User: The target is a Panacea domain-containing protein from an unclassified Arthrobacter, possibly just one domain of it: MANVHDVAAYIISRSGNMSTMKLQKLCYYSQGWHLAWEGKPLFGADIEAWRLGPVVRSLYSHHRRRVSVDVWPQGDGSKLNPVERSVIDDVLLTYGGMSGLQLSELTHQERPWLKARGKARPSDSSSEVIPVSDIKEHFVEIAAQENGNDELLNWL

The starting design is a 67-residue minibinder: MKLKEALELAEEFLERIGYPFDKSLSKLAEKVKKSEIIKILENLKIDTSDDELNMLFESVIEEIKKE

A model of the two together, with the target as the first chain:
């Protein structure tokens, strides 16, 4: 299981300078797809259901001092294994062209964030943890839709 | 993303989370330079202690600088 700071460092090293909102959402999507492909979390840090989408609080505490991020000194992307890097590279291919604003909007339409918000109004502050099981369920479902032929393979 | 698209999305977020503006920044952007919009956003950052609003304004500034 990777350290989330190493994940953040890897993302920035591959994509260059980005807004902190974009970094946060790319870390969230990296966790989700790793759960779908590998069946286990990429990182152990909690993800919280903030008003503007999922946030890794331990990352947030380190970027409050910066306008944007072009390097993440708290982590070392070379510590990631080849599978972890491959999952993140696929996430960057899928989502890396989207802005942090667009990614935030996308997370507002998805079940893990919506469910963790529960009865909270859109204006309500919340630090409710998004359960890993809810994240996994959502991304496994998306992966199954993209691999529609898997249903045919399961007829046996 | 384009300047107008970024400002419109930010305005939708602000309205959704209970912080609507009296005047539209996306409409103002039709009449003033990008550098003036950036100054307004920087001042809004300085005036607020809300961490999520700061992240929103930072994200908008970064997107319009890329344009």
């Amino acid at each position: 299981m990777a350290n989330v700071h190493d994940v953040a460092a890897y993302i920035i090293s591959r994509s260059g300078n980005m807004s902190t909102m974009k970094l946060q959402k790319l870390c969230y999507y990296s966790q989700g797809w790793h759960l779908a492909w590998e069946g286990k979390p990429l990182f152990g840090a909690d993800i919280e259901a903030w008003r503007l989408g999922p946030v890794v609080r331990s990352l947030y505490s380190h970027h409050r001092r910066r306008v944007s991020v072009d390097v993440w000194p708290q982590g070392d992307g070379s510590k990631l294994n080849p599978v972890e890097r491959s999952v993140i590279d696929d996430v960057l291919l899928t989502y890396g062209g989207m802005s942090g604003l667009q990614l935030s909007e996308l997370t507002h339409q998805e079940r893990p964030w919506l469910k963790a918000r529960g009865k909270a109004r859109p204006s309500d502050s919340s630090s409710e943890v998004i359960p890993v099981s809810d994240i996994k369920e959502h991304f496994v479902e998306i992966a199954a839709q993209e691999n529609g032929n898997d249903e045919l393979l399961n007829w046996l | 993303m384009k300047l107008k698209e970024a400002l419109e999305l930010a305005e939708e977020f602000l309205e959704r989370i209970g912080y609507p503006f009296d005047k539209s920044l996306s409409k103002l952007a039709e009449k003033v330079k990008k550098s003036e919009i950036i100054k307004i956003l920087e001042n809004l950052k300085i005036d607020t202690s809300d961490d999520e609003l700061n992240m929103l304004f930072e994200s908008v500034i970064e997107e319009i600088k890329k344009e």

Where do they meet?

Model: Binder helix 1 lies against target L52 and the helical stretch from L101 to H108. Binder helix 4 runs past target W50, R51, M21, Y60 and an arginine-rich loop spanning R64 to S68. All structures and outcomes here come from computation, not measurement.

User: Is the E52G variant predicted to bind the target worse?

Model: Yes, far worse. In helix 4, binder E52 rests against target W50, R51 and L52, forms a salt bridge with R51 and hydrogen-bonds to the backbone of R51 and L52. With glycine, the binder can't be placed reliably. Losing that anchor is a likely cause, and glycine may also loosen the helix.

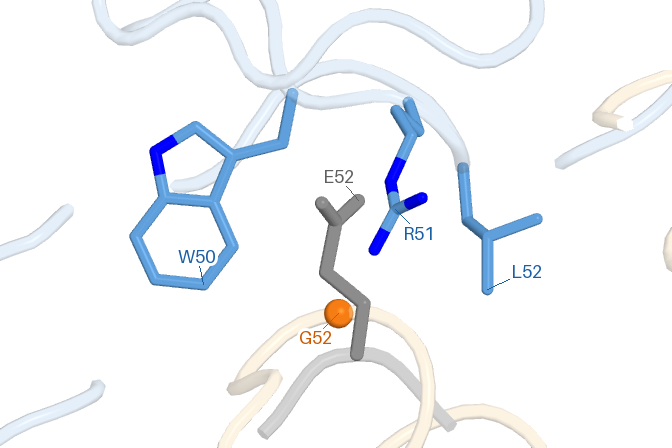
E52G beside target W50, R51 and L52, with the old side chain gray, the new one orange and target residues blue. Throughout, dashed lines are the polar contacts of just the one model drawn; the discussion ignores those that don't recur across predictions.

User: Would swapping the starting design for E52D/E62F improve predicted binding?

Model: Yes, an improvement, and this becomes the working design. The shorter D52 keeps the salt bridge and backbone hydrogen bond to target R51, though not the bond to L52. Further along helix 4, F62 retains the glutamate's contacts with target S19 and S68 and spreads its ring over N17 and M18. That added coverage may help, but neither mutation is tested alone.

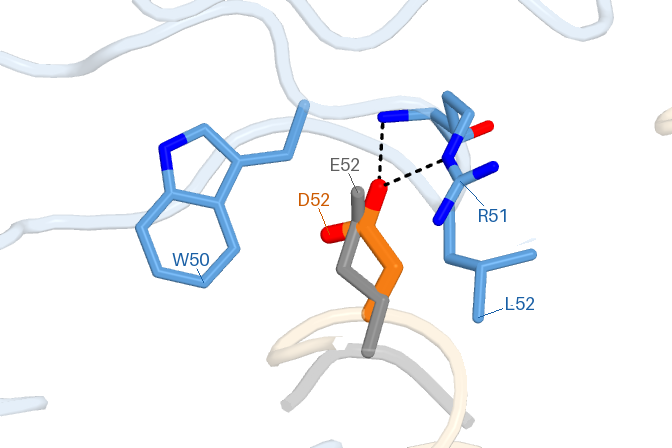
E52D with target W50, R51 and L52.

User: Is V60W likely to reinforce the interaction?

Model: No, it likely undermines it. Binder V60, in helix 4, makes a hydrophobic contact with target L101. Tryptophan finds no lasting partner on the target, and binder M1 also loses L101. The large ring probably can't fit where valine does.

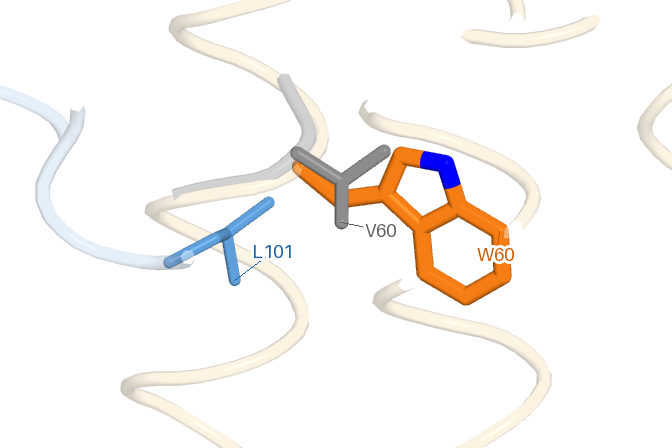
V60W with target L101.

User: In short, what is the expected effect of L9F on binding?

Model: Essentially none, so the working design keeps leucine. Binder L9, in helix 1, touches target L101, and phenylalanine reaches Q102 and E105 as well. Meanwhile, binder F13 loses target S104 and E105, so gains and losses may cancel.

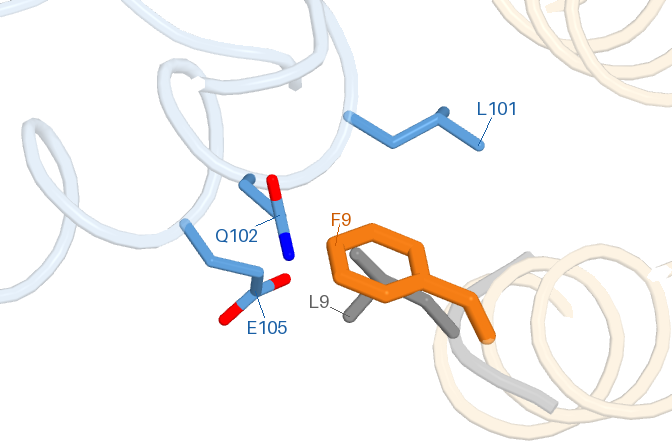
L9F with target L101, Q102 and E105.

User: Is the E58K variant expected to bind worse?

Model: Yes, worse. From helix 4, binder E58 hydrogen-bonds to the backbone of target R65 and R66. Lysine still lies along those residues and V67 but makes neither bond. It also brings positive charge to an arginine-rich loop, which plausibly adds repulsion.

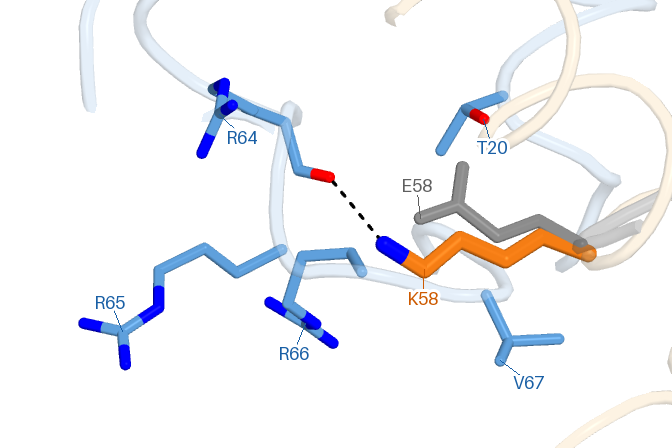
E58K with target T20, R64, R65, R66 and V67.

User: Would moving to F13M/M55E improve our predicted hit?

Model: No, a setback. In helix 1, binder F13 contacts target L52, S104, E105 and H108, while methionine reaches only L101 and E105. In helix 4, binder M55 touches target M21, W50 and Y60, while glutamate keeps only M21. Both the lost ring and a charge in hydrophobic surroundings could hurt, and their effects can't be separated.

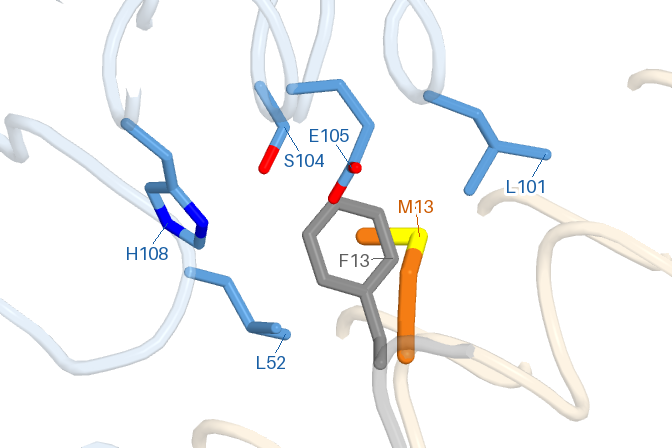
F13M with target L52, L101, S104, E105 and H108.

User: Is the interaction likely to be strengthened by E58N?

Model: Yes, likely strengthened, and the mutation joins the working design. Asparagine keeps the glutamate's hydrogen bond to the target R66 backbone and its contact with V67, but lets go of R65. The contacts don't explain the gain. Together with E58K, it suggests that a short, neutral hydrogen-bonding group suits this position and negative charge is unnecessary.

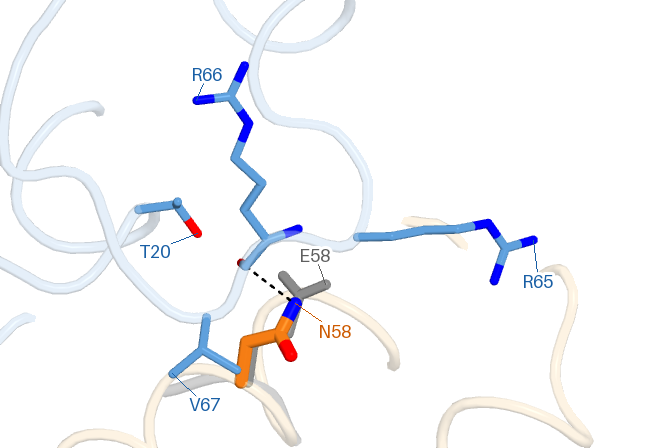
E58N with target T20, R65, R66 and V67.

User: Briefly, what should M55W do to binding?

Model: It is expected to enhance binding, and it is carried forward. In the working design, binder M55 touches target W50 and Y60. Tryptophan keeps both, adds target T20, M21, Q24, L52, V55 and H63, and hydrogen-bonds to T20. It seems to fill a largely hydrophobic pocket that methionine only partly occupies, with its ring NH supplying a polar partner.

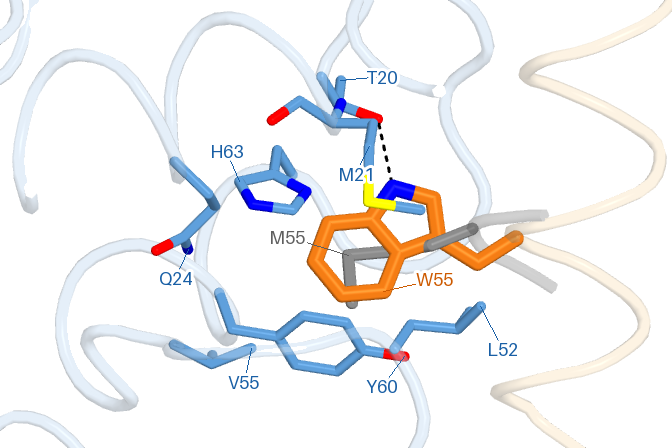
M55W with target T20, M21, Q24, L52, V55, Y60 and H63.

User: Is the N54E variant predicted to bind worse?

Model: No, about equally, and N54 stays. This helix 4 asparagine leans against target R65. Glutamate forms a salt bridge there, but binder D51 loses its own bridge to the same arginine. One ion pair apparently just replaces another.

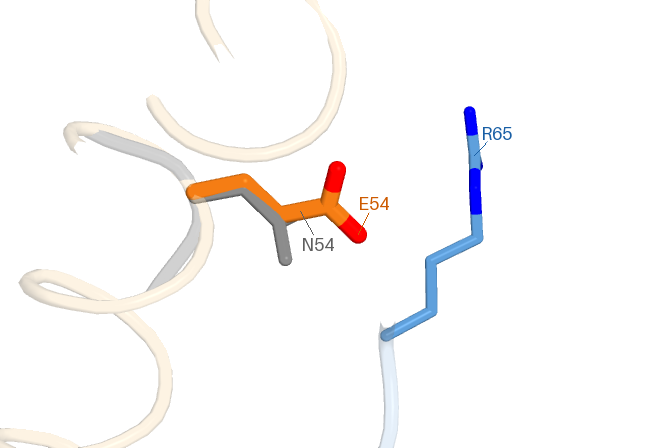
N54E with target R65.

User: Would trading the working design for F13K/D51P improve predicted binding?

Model: No, a large setback. Binder F13 now sits against target R51, L52 and H108. Lysine leaves them to touch L101, hydrogen-bond to S104 and form a salt bridge with E105. At the start of helix 4, proline gives up binder D51's salt bridges to target R64 and R65 and only grazes Y60. Either mutation, or both, could be responsible.

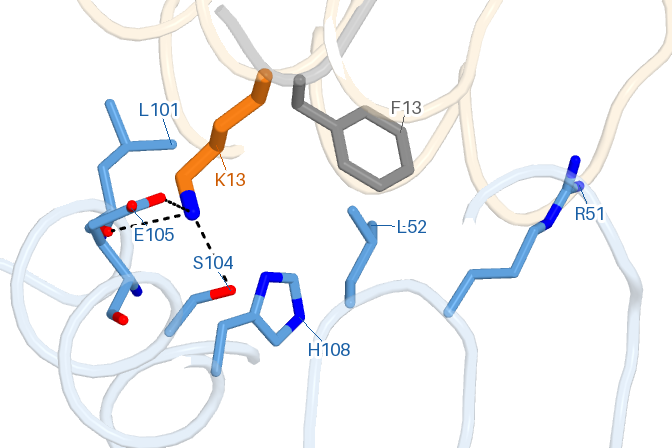
F13K with target R51, L52, L101, S104, E105 and H108.

User: Is L56V likely to reinforce the interaction?

Model: No, it likely weakens it. Both side chains reach target L52 from helix 4, but helix 1 loses hydrogen bonds from binder E5 to target Q102 and from binder R16 to target H108. Valine is shorter and less comfortable in a helix, so it may subtly shift how the binder sits.

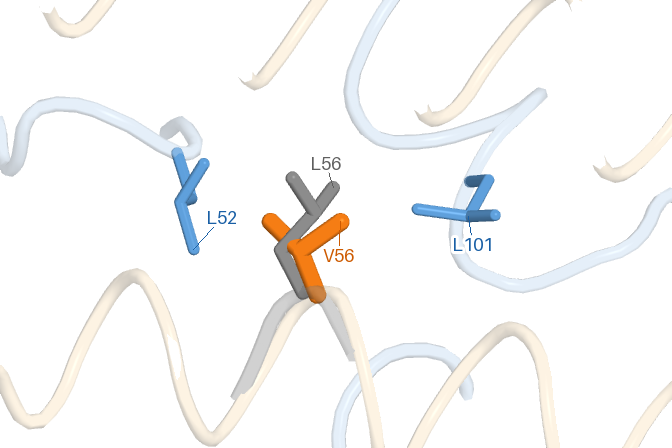
L56V with target L52 and L101.

User: What is the expected effect of I17T?

Model: It is expected to diminish binding. Binder I17, in helix 1, rests against target loop residues P122 and S123. Threonine only brushes these and R51, and binder L56 loses target L52. The smaller, more polar side chain probably covers this patch too thinly.

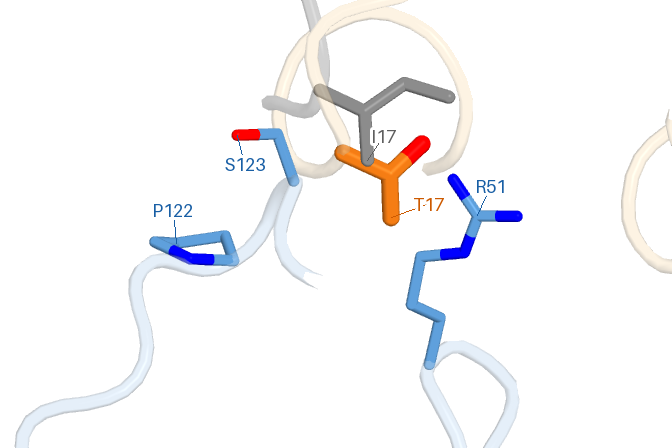
I17T with target R51, P122 and S123.

User: Is the F13K/N54E variant predicted to bind worse?

Model: Yes, worse. K13 again trades the ring's contacts with target R51, L52 and H108 for L101, S104 and E105. E54 touches target R65, this time without a salt bridge, and binder I17 loses target P122 and S123. Since N54E alone makes little difference, F13K is the likelier cause.

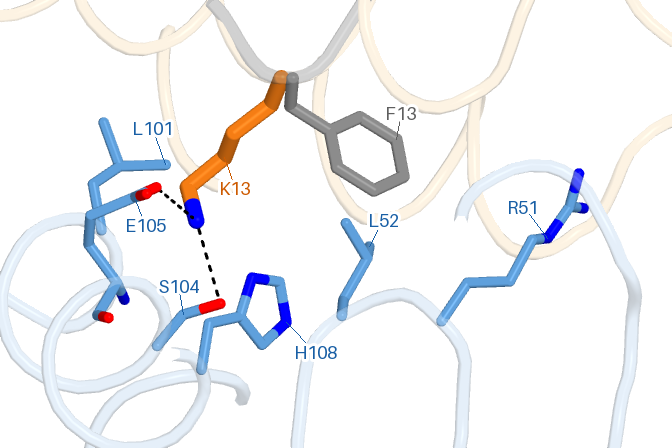
F13K shown among target R51, L52, L101, S104, E105 and H108.

User: Would switching to S59F improve our predicted hit?

Model: No, a major setback. Binder S59, in helix 4, sits against target L101. Phenylalanine adds M21, S99 and G100, but binder E5 and R16 lose their hydrogen bonds to target Q102 and H108, and binder D51 loses its salt bridge to target R65. The ring may act as a wedge, gaining local contact while unseating the rest.

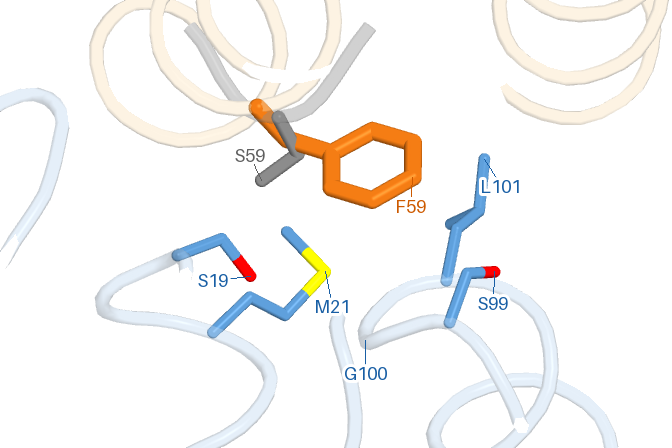
S59F with target S19, M21, S99, G100 and L101.

User: Is the interaction likely to be reinforced by L9M?

Model: No, likely left as is, so leucine remains. Methionine keeps binder L9's contacts with target L101 and Q102 and extends to E105. As with L9F, a different hydrophobic side chain seems tolerated, but the extra reach brings no clear benefit.

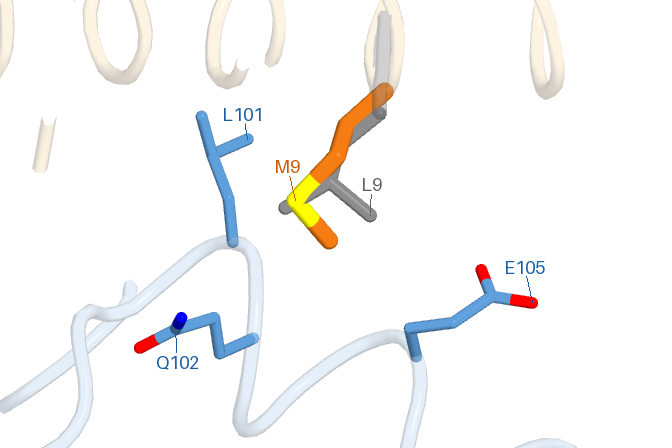
L9M with target L101, Q102 and E105.

User: How is L9Y expected to affect binding?

Model: It is expected to reduce binding. Tyrosine keeps target L101, trades Q102 for E105 and hydrogen-bonds to S104. However, binder R16 loses its bond to target H108, and binder V60 loses target L101. Since phenylalanine is tolerated in an earlier working design, accommodating the hydroxyl may be the problem.

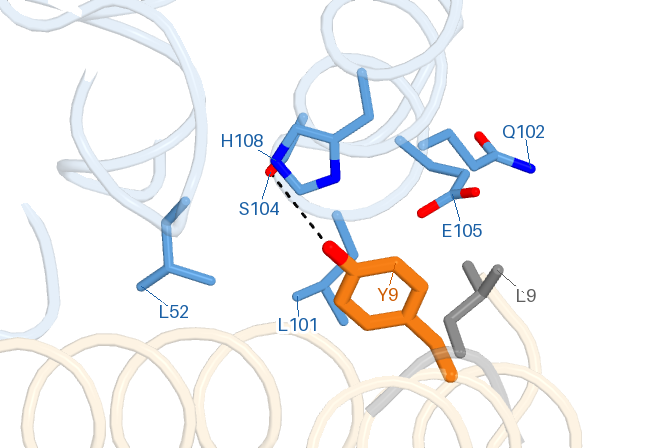
L9Y with target L52, L101, Q102, S104, E105 and H108.

User: Is the F13K/K65R variant predicted to bind worse?

Model: Yes, worse. K13 once more bonds to target S104 and E105 at the expense of F13's contacts with R51, L52 and H108. Binder I17 and L56 lose target contacts too. Late in helix 4, binder K65 has no persistent partner, and arginine merely skims target V67. That makes F13K the more plausible cause, though it is never tested alone.

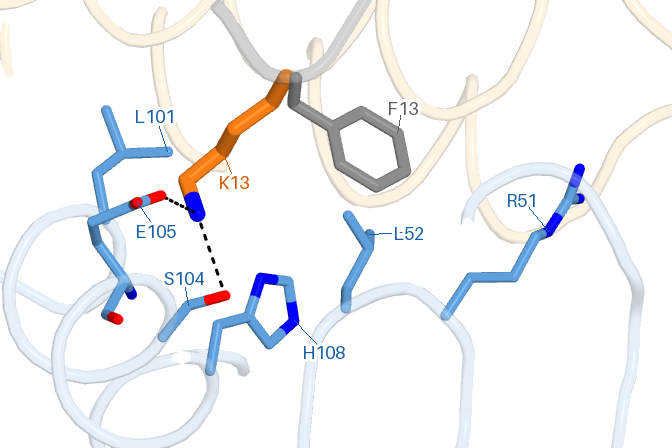
F13K alongside target R51, L52, L101, S104, E105 and H108.

User: Which design comes out best overall?

Model: The E52D/M55W/E58N/E62F variant is predicted to bind far better than the starting design, with a confidently modelled interface. Its sequence is: MKLKEALELAEEFLERIGYPFDKSLSKLAEKVKKSEIIKILENLKIDTSDDDLNWLFNSVIFEIKKE

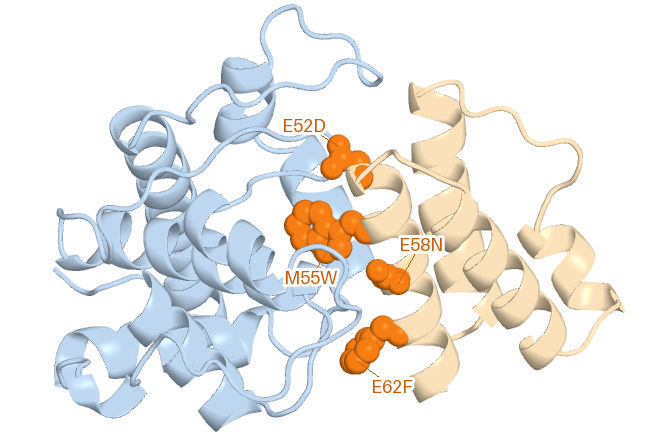
The whole final complex, with the target pale blue, the binder pale orange and side chains that differ from the start as orange spheres.

User: What does this target want from a binder?

Model: On helix 4, the predictions favor tryptophan at binder position 55, filling the pocket around target M21, W50 and Y60 and hydrogen-bonding to T20. They favor an acid at 52 facing target R51, and asparagine at 58 bonding to the backbone of the arginine-rich loop. Phenylalanine at 62, over target N17 to S19, looks useful, though its evidence is shared with E52D. Binder D51 seems worth keeping for target R64 and R65, while another acid at 54 adds nothing evident.

Hydrophobic contacts appear to carry much of the rest: binder F13 against target L52 and H108, binder I17 against target P122, and binder L56 against target L52. Around target L101, the predictions favor small residues at binder 59 and 60, with leucine, methionine or phenylalanine at 9.

They argue against glycine at binder 52, lysine at 58, bulky rings at 59 or 60, tyrosine at 9, and trimming the side chains at 17 or 56. Every variant that replaces F13 also fares worse, although each carries a second mutation. Here, a new salt bridge or extra contact is seldom predicted to pay if it disturbs the surrounding fit.